# Shaping a minibinder for a Rhodanobacter TlpA family protein

The surface covered by this binder combines loops and helices, with an exposed tryptophan, leucines and a phenylalanine lying among polar and charged side chains. It belongs to a TlpA disulfide reductase family protein from Rhodanobacter, and our 70-residue minibinder meets it with two helices. All structures and outcomes here are computed by structure prediction, not measured.

Target sequence: MLAAAVGGYVQHRLQNVTAAPDDSVMASSVIGQPLPALSLPDLDGKLHRLSDYRGHRVLINFWASWCLPCLQEMPALVKVQQNFGDHGPIVVGIAMDEPVHVRAFLAVHPVNYPILVGKRDAPSTSLILGNRRQNLPYSVLVGDDGRILATHEGAMTLEQMASWLSP

Starting binder: SVDELLAILLVFLPIKRRDLRDVLRNDPGSRRGAADIRMLRKEIADIIASIRQLRPERRRQRRANGLPPD

This is the structural model for those sequences.
């Protein structure tokens, strides 16, 4: 029988009553942990290591071209990236979407920050970085030492983005 | 613009519905197929909710500009 799977399900719901080996109990926060070793392709297929951004405060933005609130916040991401020079904080977009759709969107709506393509198969790239509900948009703040400082579900305002990127 | 965002979503909705139909037909029982079904259903629901959010806004903007509602 699948008692262990059922127990994990129940423990997630009864976190206050019965300890669960469920994701929500064990992985309540990625905050404070090092960014996992991840390599993701850009739209040309070239692999980039997320650790290559060490030395920069990084806002990682998970998005998709079909995601209305993602599209609505992108002008603010472009604006906040414009406010920092080559040596300051960096926005990195990770598209949870097919590359062909991402290219089509960006041809009409270009951005001024790197776009990488995330893995959507389980465990998805956003899930690895704490997006347990797998909702978009999802944002992760990474310090210049490569540790995760904060996460955010849902759209961010320009002010929230600026606050994150201004130590 | 509202019109542009709505156009994007109306393009993606049938694409995602076709993709879901294909997985349900060809690979519904595998681990990958089950994960794809969950992902596609969530994406479709999000797109539908977004269209529902945008249609009243589009009608309001068109009325303000003296245009027909559709």
């Amino acid at each position: 029988m699948l008692a262990a799977a059922v127990g994990g399900y129940v423990q997630h719901r009864l976190q206050n009553v019965t300890a669960a080996p469920d994701d929500s109990v064990m992985a309540s926060s990625v905050i404070g942990q090092p960014l996992p070793a991840l390599s993701l392709p850009d739209l040309d297929g070239k692999l980039h290591r997320l650790s290559d951004y060490r030395g920069h405060r990084v806002l990682i933005n998970f998005w998709a071209s079909w995601c209305l609130p993602c599209l609505q916040e992108m002008p603010a991401l472009v604006k906040v990236q414009q406010n920092f020079g080559d040596h300051g904080p960096i926005v990195v977009g990770i598209a949870m979407d097919e590359p062909v759709h991402v290219r089509a969107f960006l041809a009409v709506h270009p951005v001024n920050y790197p776009i990488l393509v995330g893995k959507r198969d389980a465990p998805s790239t956003s899930l690895i970085l704490g997006n347990r509900r797998q909702n978009l948009p999802y944002s992760v703040l990474v310090g210049d030492d490569g540790r995760i400082l904060a996460t955010h579900e849902g759209a961010m305002t320009l002010e929230q983005m600026a606050s994150w990127l201004s130590p | 613009s509202v019109d542009e965002l709505l156009a994007i979503l109306l393009v993606f909705l049938p694409i995602k519905r076709r993709d879901l139909r294909d997985v349900l037909r060809n690979d519904p029982g595998s681990r990958r197929g089950a994960a794809d079904i969950r992902m596609l259903r969530k994406e479709i629901a999000d797109i539908i909710a977004s269209i529902r959010q945008l249609r009243p806004e589009r009608r309001r903007q068109r009325r303000a500009n003296g245009l027909p509602p559709d």

Each variant is built on the running best, initially the starting binder, and compared with it. Substitutions always refer to the binder.

## F12L

What verdict would you give F12L for binding the target?

Prediction: Very unfavourable; binding drops sharply. Binder Phe12, in the first helix, rests against target Ser65, Trp66 and His101, and leucine reaches the same residues. Target Trp66 gains a contact with binder Asp46 and loses one with Lys16. The smaller side chain may fit less snugly in this setting, though the contacts alone do not explain so large a drop.

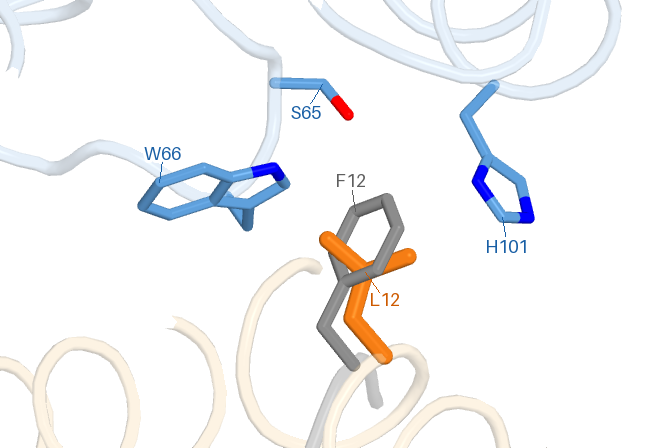
F12L beside target Ser65, Trp66 and His101, with the old side chain gray, the new one orange and the target's residues blue. Each close-up shows one of several predicted models, with close polar atoms joined by dashes; the text follows the consensus of the predictions, so the two can differ.

## E4W

Is binding preserved in the E4W variant?

Prediction: No, it is greatly reduced. Binder Glu4, early in the first helix, only grazes target Val108 and His109. Tryptophan packs against both and hydrogen-bonds to His109. These added contacts leave the loss unexplained, a reminder that touching more of the target need not improve a design.

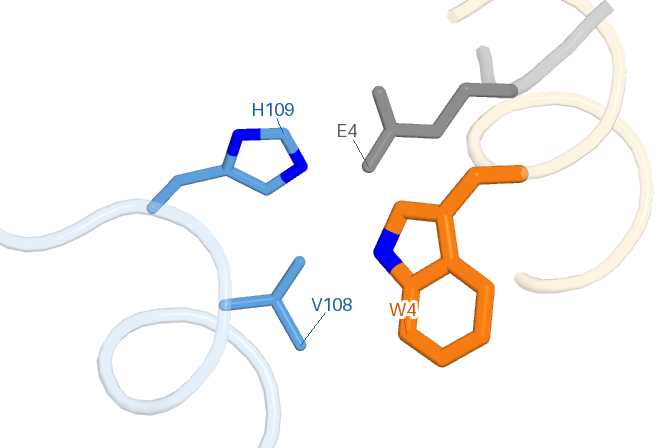
E4W with target Val108 and His109.

## F12Q and D22E

Is a colleague right that the F12Q, D22E variant binds more poorly than the running best?

Prediction: Yes, it binds more poorly. Binder Gln12 hydrogen-bonds to target Ser65 and still meets His101, but gives up Trp66. Binder position 22 has no lasting target contact with either side chain. The pose shifts, bringing binder Glu4, Ile15 and Asp46 against the target while Lys42 stops packing on target Asn135. Lost nonpolar contact with Trp66 is a plausible cost, but the two substitutions cannot be separated.

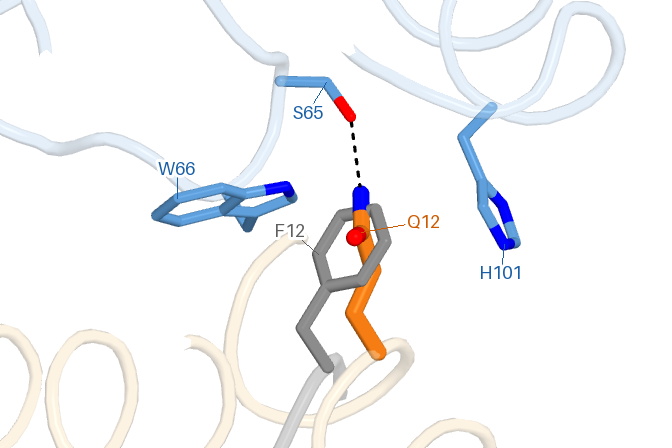
F12Q with target Ser65, Trp66 and His101.

## L5F

Is L5F an upgrade?

Prediction: Yes, a clear upgrade. Binder Leu5, in the first helix, lies against target Leu68 and Leu71. Phenylalanine keeps both and extends to Gln72, so its broad ring probably covers this largely nonpolar helical patch more fully. L5F is carried forward as the running best.

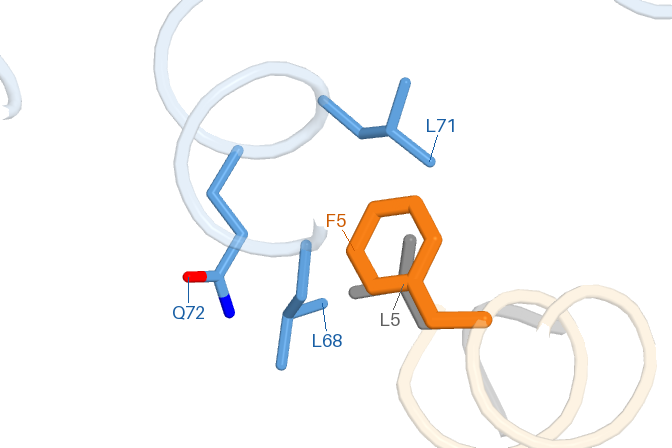
L5F with target Leu68, Leu71 and Gln72.

## E4M and I8F

Do E4M and I8F together strengthen or weaken the complex?

Prediction: They weaken it greatly. In the running best, binder Glu4 hydrogen-bonds to target His109, and Ile8, a helical turn away, sits against target Phe105. The variant cannot be placed reliably on the target, so its contacts are unknown. Methionine cannot reproduce glutamate's hydrogen bond, and a ring at position 8 might crowd the interface; either could matter.

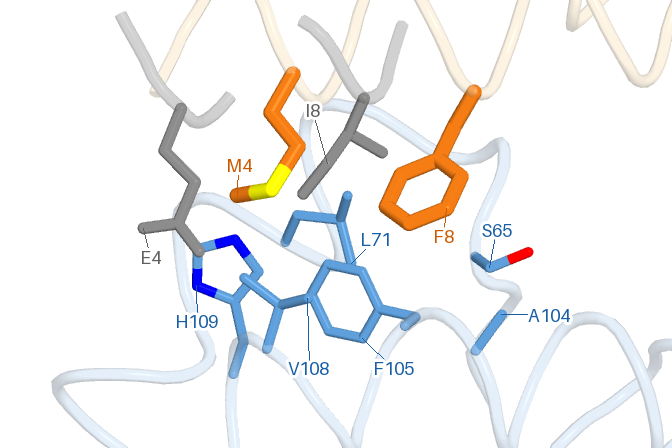
I8F and E4M with target Ser65, Leu71, Ala104, Phe105, Val108 and His109.

## F12L on the Phe5 binder

How would you judge F12L now that the binder carries Phe5?

Prediction: Very unfavourable; binding falls steeply. Binder Phe12 still rests on target Ser65, Trp66 and His101 in the running best, but with leucine no dependable binding arrangement emerges. Phe5 evidently does not compensate for this substitution.

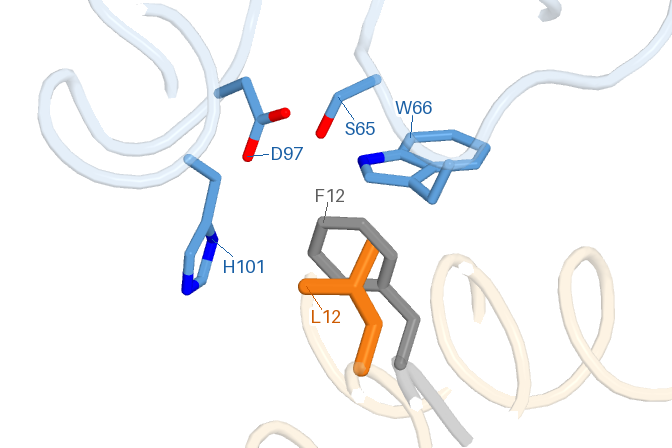
F12L with target Ser65, Trp66, Asp97 and His101.

## D46F and I47F

Does binding survive D46F together with I47F?

Prediction: It is severely reduced. In the binder's second helix, Asp46 brushes target Trp66 and Ile47 packs against it. Aromatic rings can pair well with tryptophan, yet this variant's position on the target is uncertain. Two adjacent rings may be too bulky, though neither is tested alone.

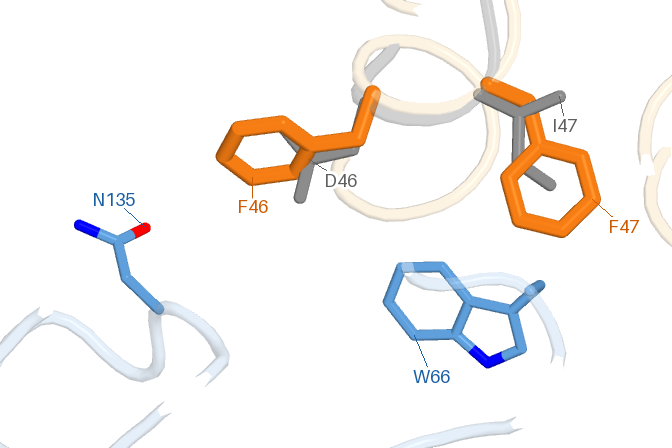
D46F and I47F laid onto the earlier design's pose, with target Trp66 and Asn135.

## E4R

A colleague suspects that E4R binds more poorly than the running best. Do you agree?

Prediction: Yes, it binds far more poorly. Arginine reverses the charge of binder Glu4, the hydrogen-bond partner of target His109, and no trustworthy pose results. Since tryptophan also hydrogen-bonded here and fared badly, that bond cannot be the whole story. Glutamate's negative charge, which every replacement removes, may suit the start of the helix or the nearby histidine.

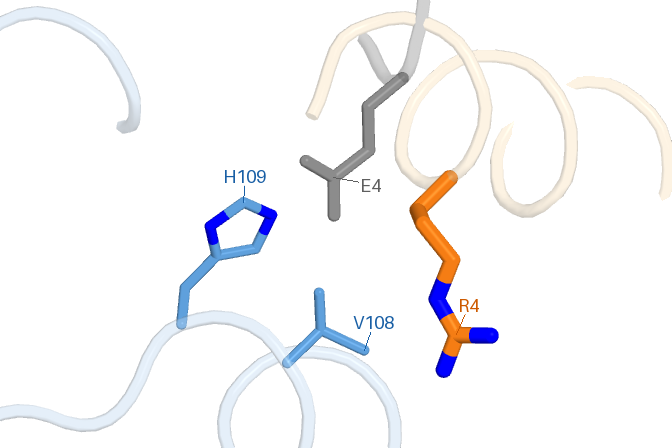
E4R with target Val108 and His109.

## F12W

Would you call F12W an upgrade?

Prediction: No, a major downgrade. Binder Trp12 retains phenylalanine's contacts with target Ser65, Trp66 and His101, adds a hydrogen bond to Ser65 and reaches Asp97. However, the pose shifts, suggesting that the larger ring fits only by displacing the binder.

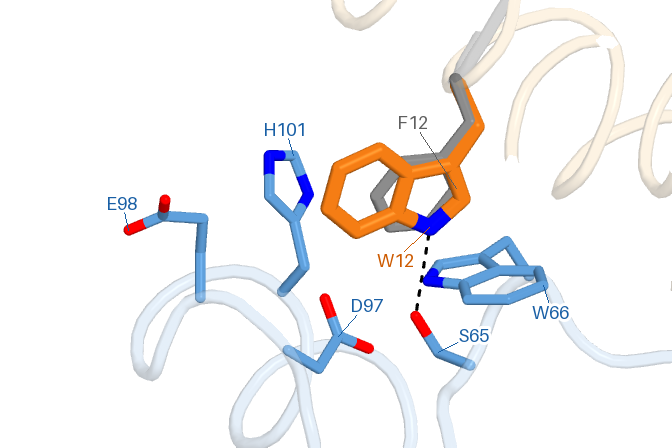
F12W with the old binder laid onto the new pose, beside target Ser65, Trp66, Asp97, Glu98 and His101.

## L9I

Does L9I strengthen or weaken the complex?

Prediction: It weakens it considerably. Binder position 9, in the first helix, packs against target Trp66 with either side chain, so the contacts offer no explanation. Isoleucine branches closer to the backbone and favors helices less than leucine does, which could disturb the fit.

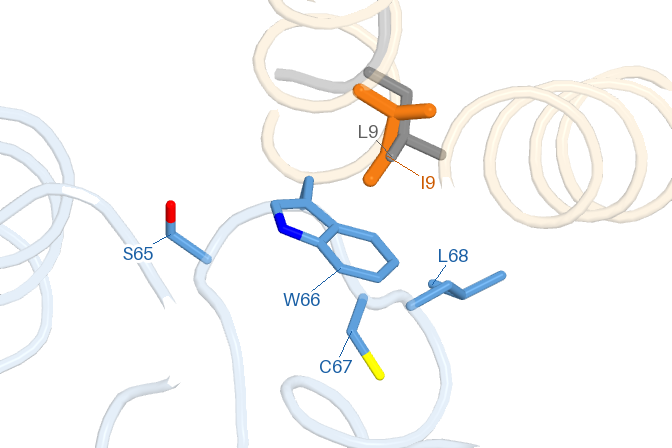
L9I with target Ser65, Trp66, Cys67 and Leu68.

## K42M

What is your verdict on K42M?

Prediction: Unfavourable; binding goes down. Binder Lys42, in the second helix, lies along target Asn135 and hydrogen-bonds to it. Methionine, lacking the amino group, loses both interactions and touches Gln134 instead. This polar target loop seems to prefer a hydrogen-bond donor.

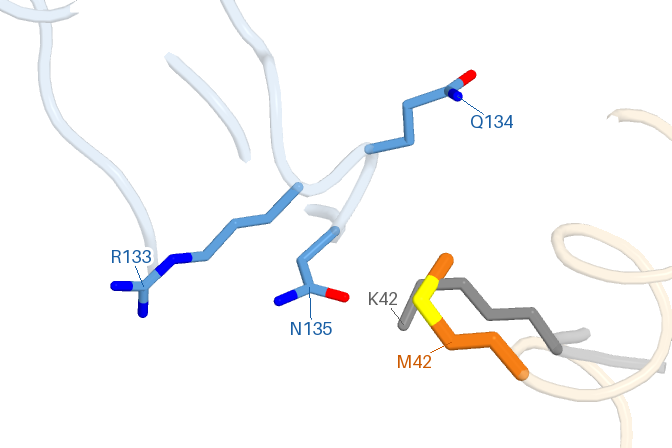
K42M with target Arg133, Gln134 and Asn135.

## F12Y and M39Q

Is binding preserved with F12Y and M39Q?

Prediction: No, it is much reduced. Binder Tyr12 keeps phenylalanine's partners and adds a hydrogen bond to target Ser65. In the second helix, Met39 lightly touches target Arg120, whereas Gln39 makes no consistent contact. Binder Glu4 also loses its bond to target His109, and Lys42 its packing on target Asn135. Those losses may outweigh the new bond, but cannot be assigned to either substitution.

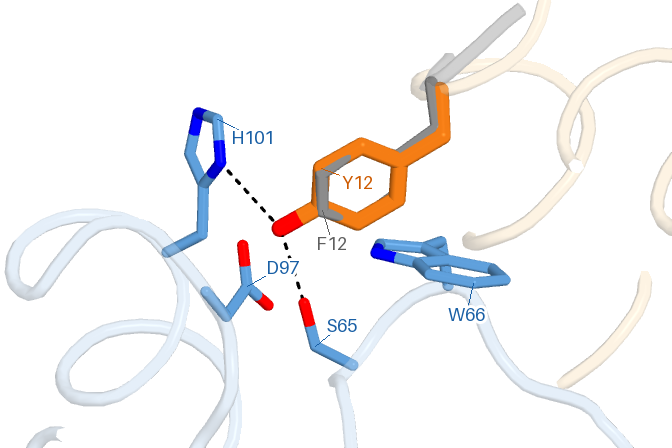
F12Y with target Ser65, Trp66, Asp97 and His101.

## I15F and A35I

Is it true, as a colleague thinks, that the I15F, A35I variant binds more poorly than the running best?

Prediction: Yes, and by a wide margin. Binder Ile15, in the first helix, skims target His101, while Ala35, in the second, stays largely clear of the target. With both enlarged, no reliable pose is found. The bulk could disturb the interface or the binder's own fold; the cause is unresolved.

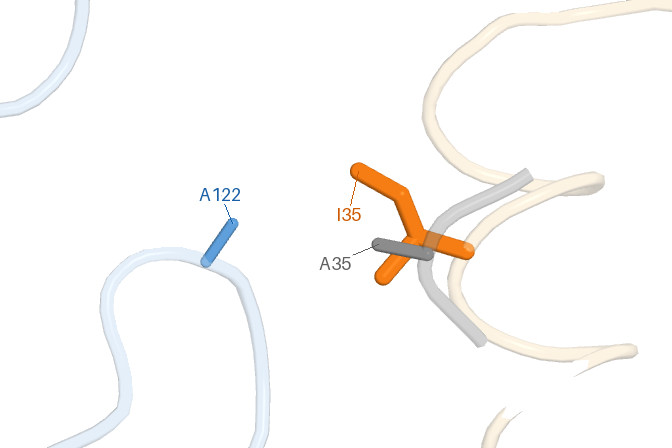
A35I with target Ala122.

## I15V and L54F

Is I15V with L54F an upgrade?

Prediction: No, a steep downgrade. Valine shortens binder Ile15 at its light contact with target His101, while phenylalanine enlarges Leu54, which meets target Leu68 from the second helix. The resulting pose is too uncertain to interpret. Crowding is conceivable, since binder Phe5 also touches that leucine, but neither substitution is isolated.

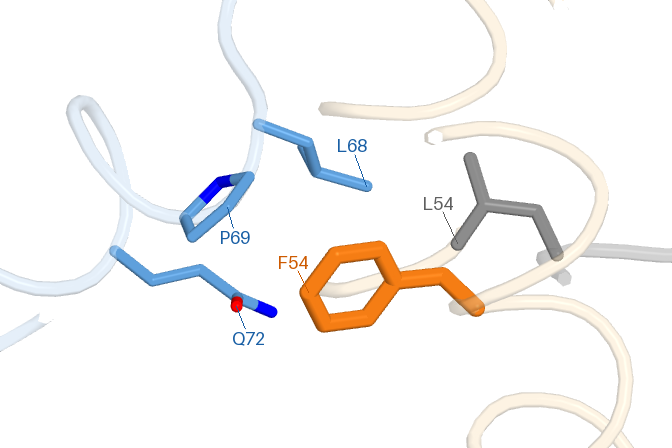
L54F with target Leu68, Pro69 and Gln72.

## F12L and S50G

Do F12L and S50G together strengthen or weaken the complex?

Prediction: They clearly strengthen it. Binder Leu12 keeps the contacts with target Ser65, Trp66 and His101. In the second helix, Ser50 packed against target Leu68; Gly50 hardly reaches it, and binder Gln53 now packs there. Target Trp66 again gains binder Asp46 and loses Lys16.

F12L alone fared very badly on this same running best, so S50G makes the difference when Leu12 is present. Removing the serine side chain may let the helices settle into a fit that suits leucine. S50G is not tested with Phe12. Both substitutions are carried forward in the new running best.

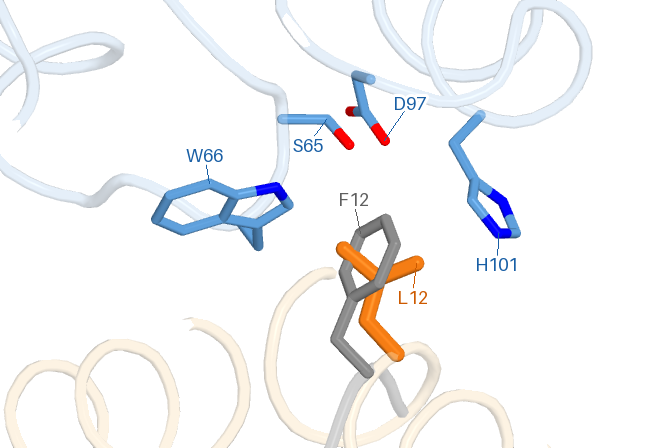
F12L with target Ser65, Trp66, Asp97 and His101.

## R31A and R32K

How would you rate R31A with R32K for binding?

Prediction: Neutral; binding is about level. Binder position 31, in the second helix, has no persistent target contact as arginine or alanine. Arg32 only brushes target Asp121, whereas Lys32 forms a salt bridge with it. Such a bridge may add little if it is exposed to water. The running best stays unchanged.

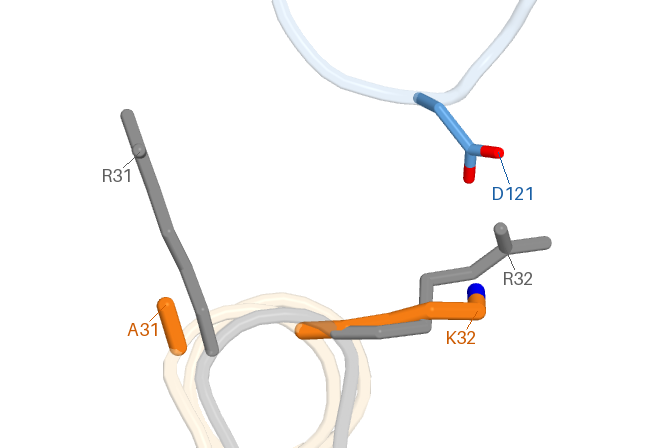
R32K and R31A with target Asp121.

## What this target wants from a binder

The best design carries L5F, F12L and S50G. It is predicted to bind far better than the starting binder, with a confidently modelled interface.

Final binder: SVDEFLAILLVLLPIKRRDLRDVLRNDPGSRRGAADIRMLRKEIADIIAGIRQLRPERRRQRRANGLPPD

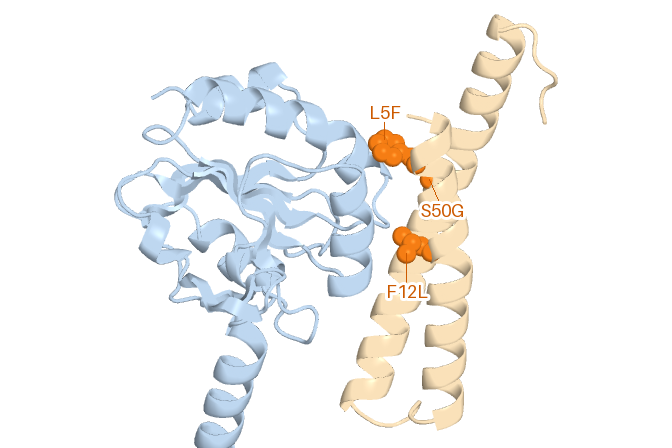
The whole final complex, with the target pale blue, the binder pale orange and side chains that differ from the start as orange spheres.

The predictions favor a closely fitted, mostly nonpolar interface around target Trp66 and Leu68. Binder Leu9, Leu12 and Ile47 surround Trp66, joined by Glu43 and Asp46. An aromatic ring at binder position 5 spans target Leu68, Leu71 and Gln72, with binder Gln53 and Leu54 also covering Leu68. Binder Ile8 meets target Phe105, and Ile15 meets target His101. Binder position 12 favors a nonpolar side chain matched to the rest of the design: phenylalanine with Ser50, or leucine with Gly50.

Around this core, the predictions favor keeping binder Glu4, along with Lys42 for its hydrogen bond to target Asn135. The final model also pairs binder Lys16 with target Asp97 and binder Glu43 with target Arg120 in salt bridges, though neither position is varied.

The predictions discourage isoleucine at binder position 9, tryptophan at 12, and leucine at 12 while Ser50 remains. Variants with glutamine or tyrosine at 12, or phenylalanine at 8, 15, 46, 47 or 54, also fare poorly, although each carries a second substitution. Throughout, the fit of both helices appears to matter more than any added contact.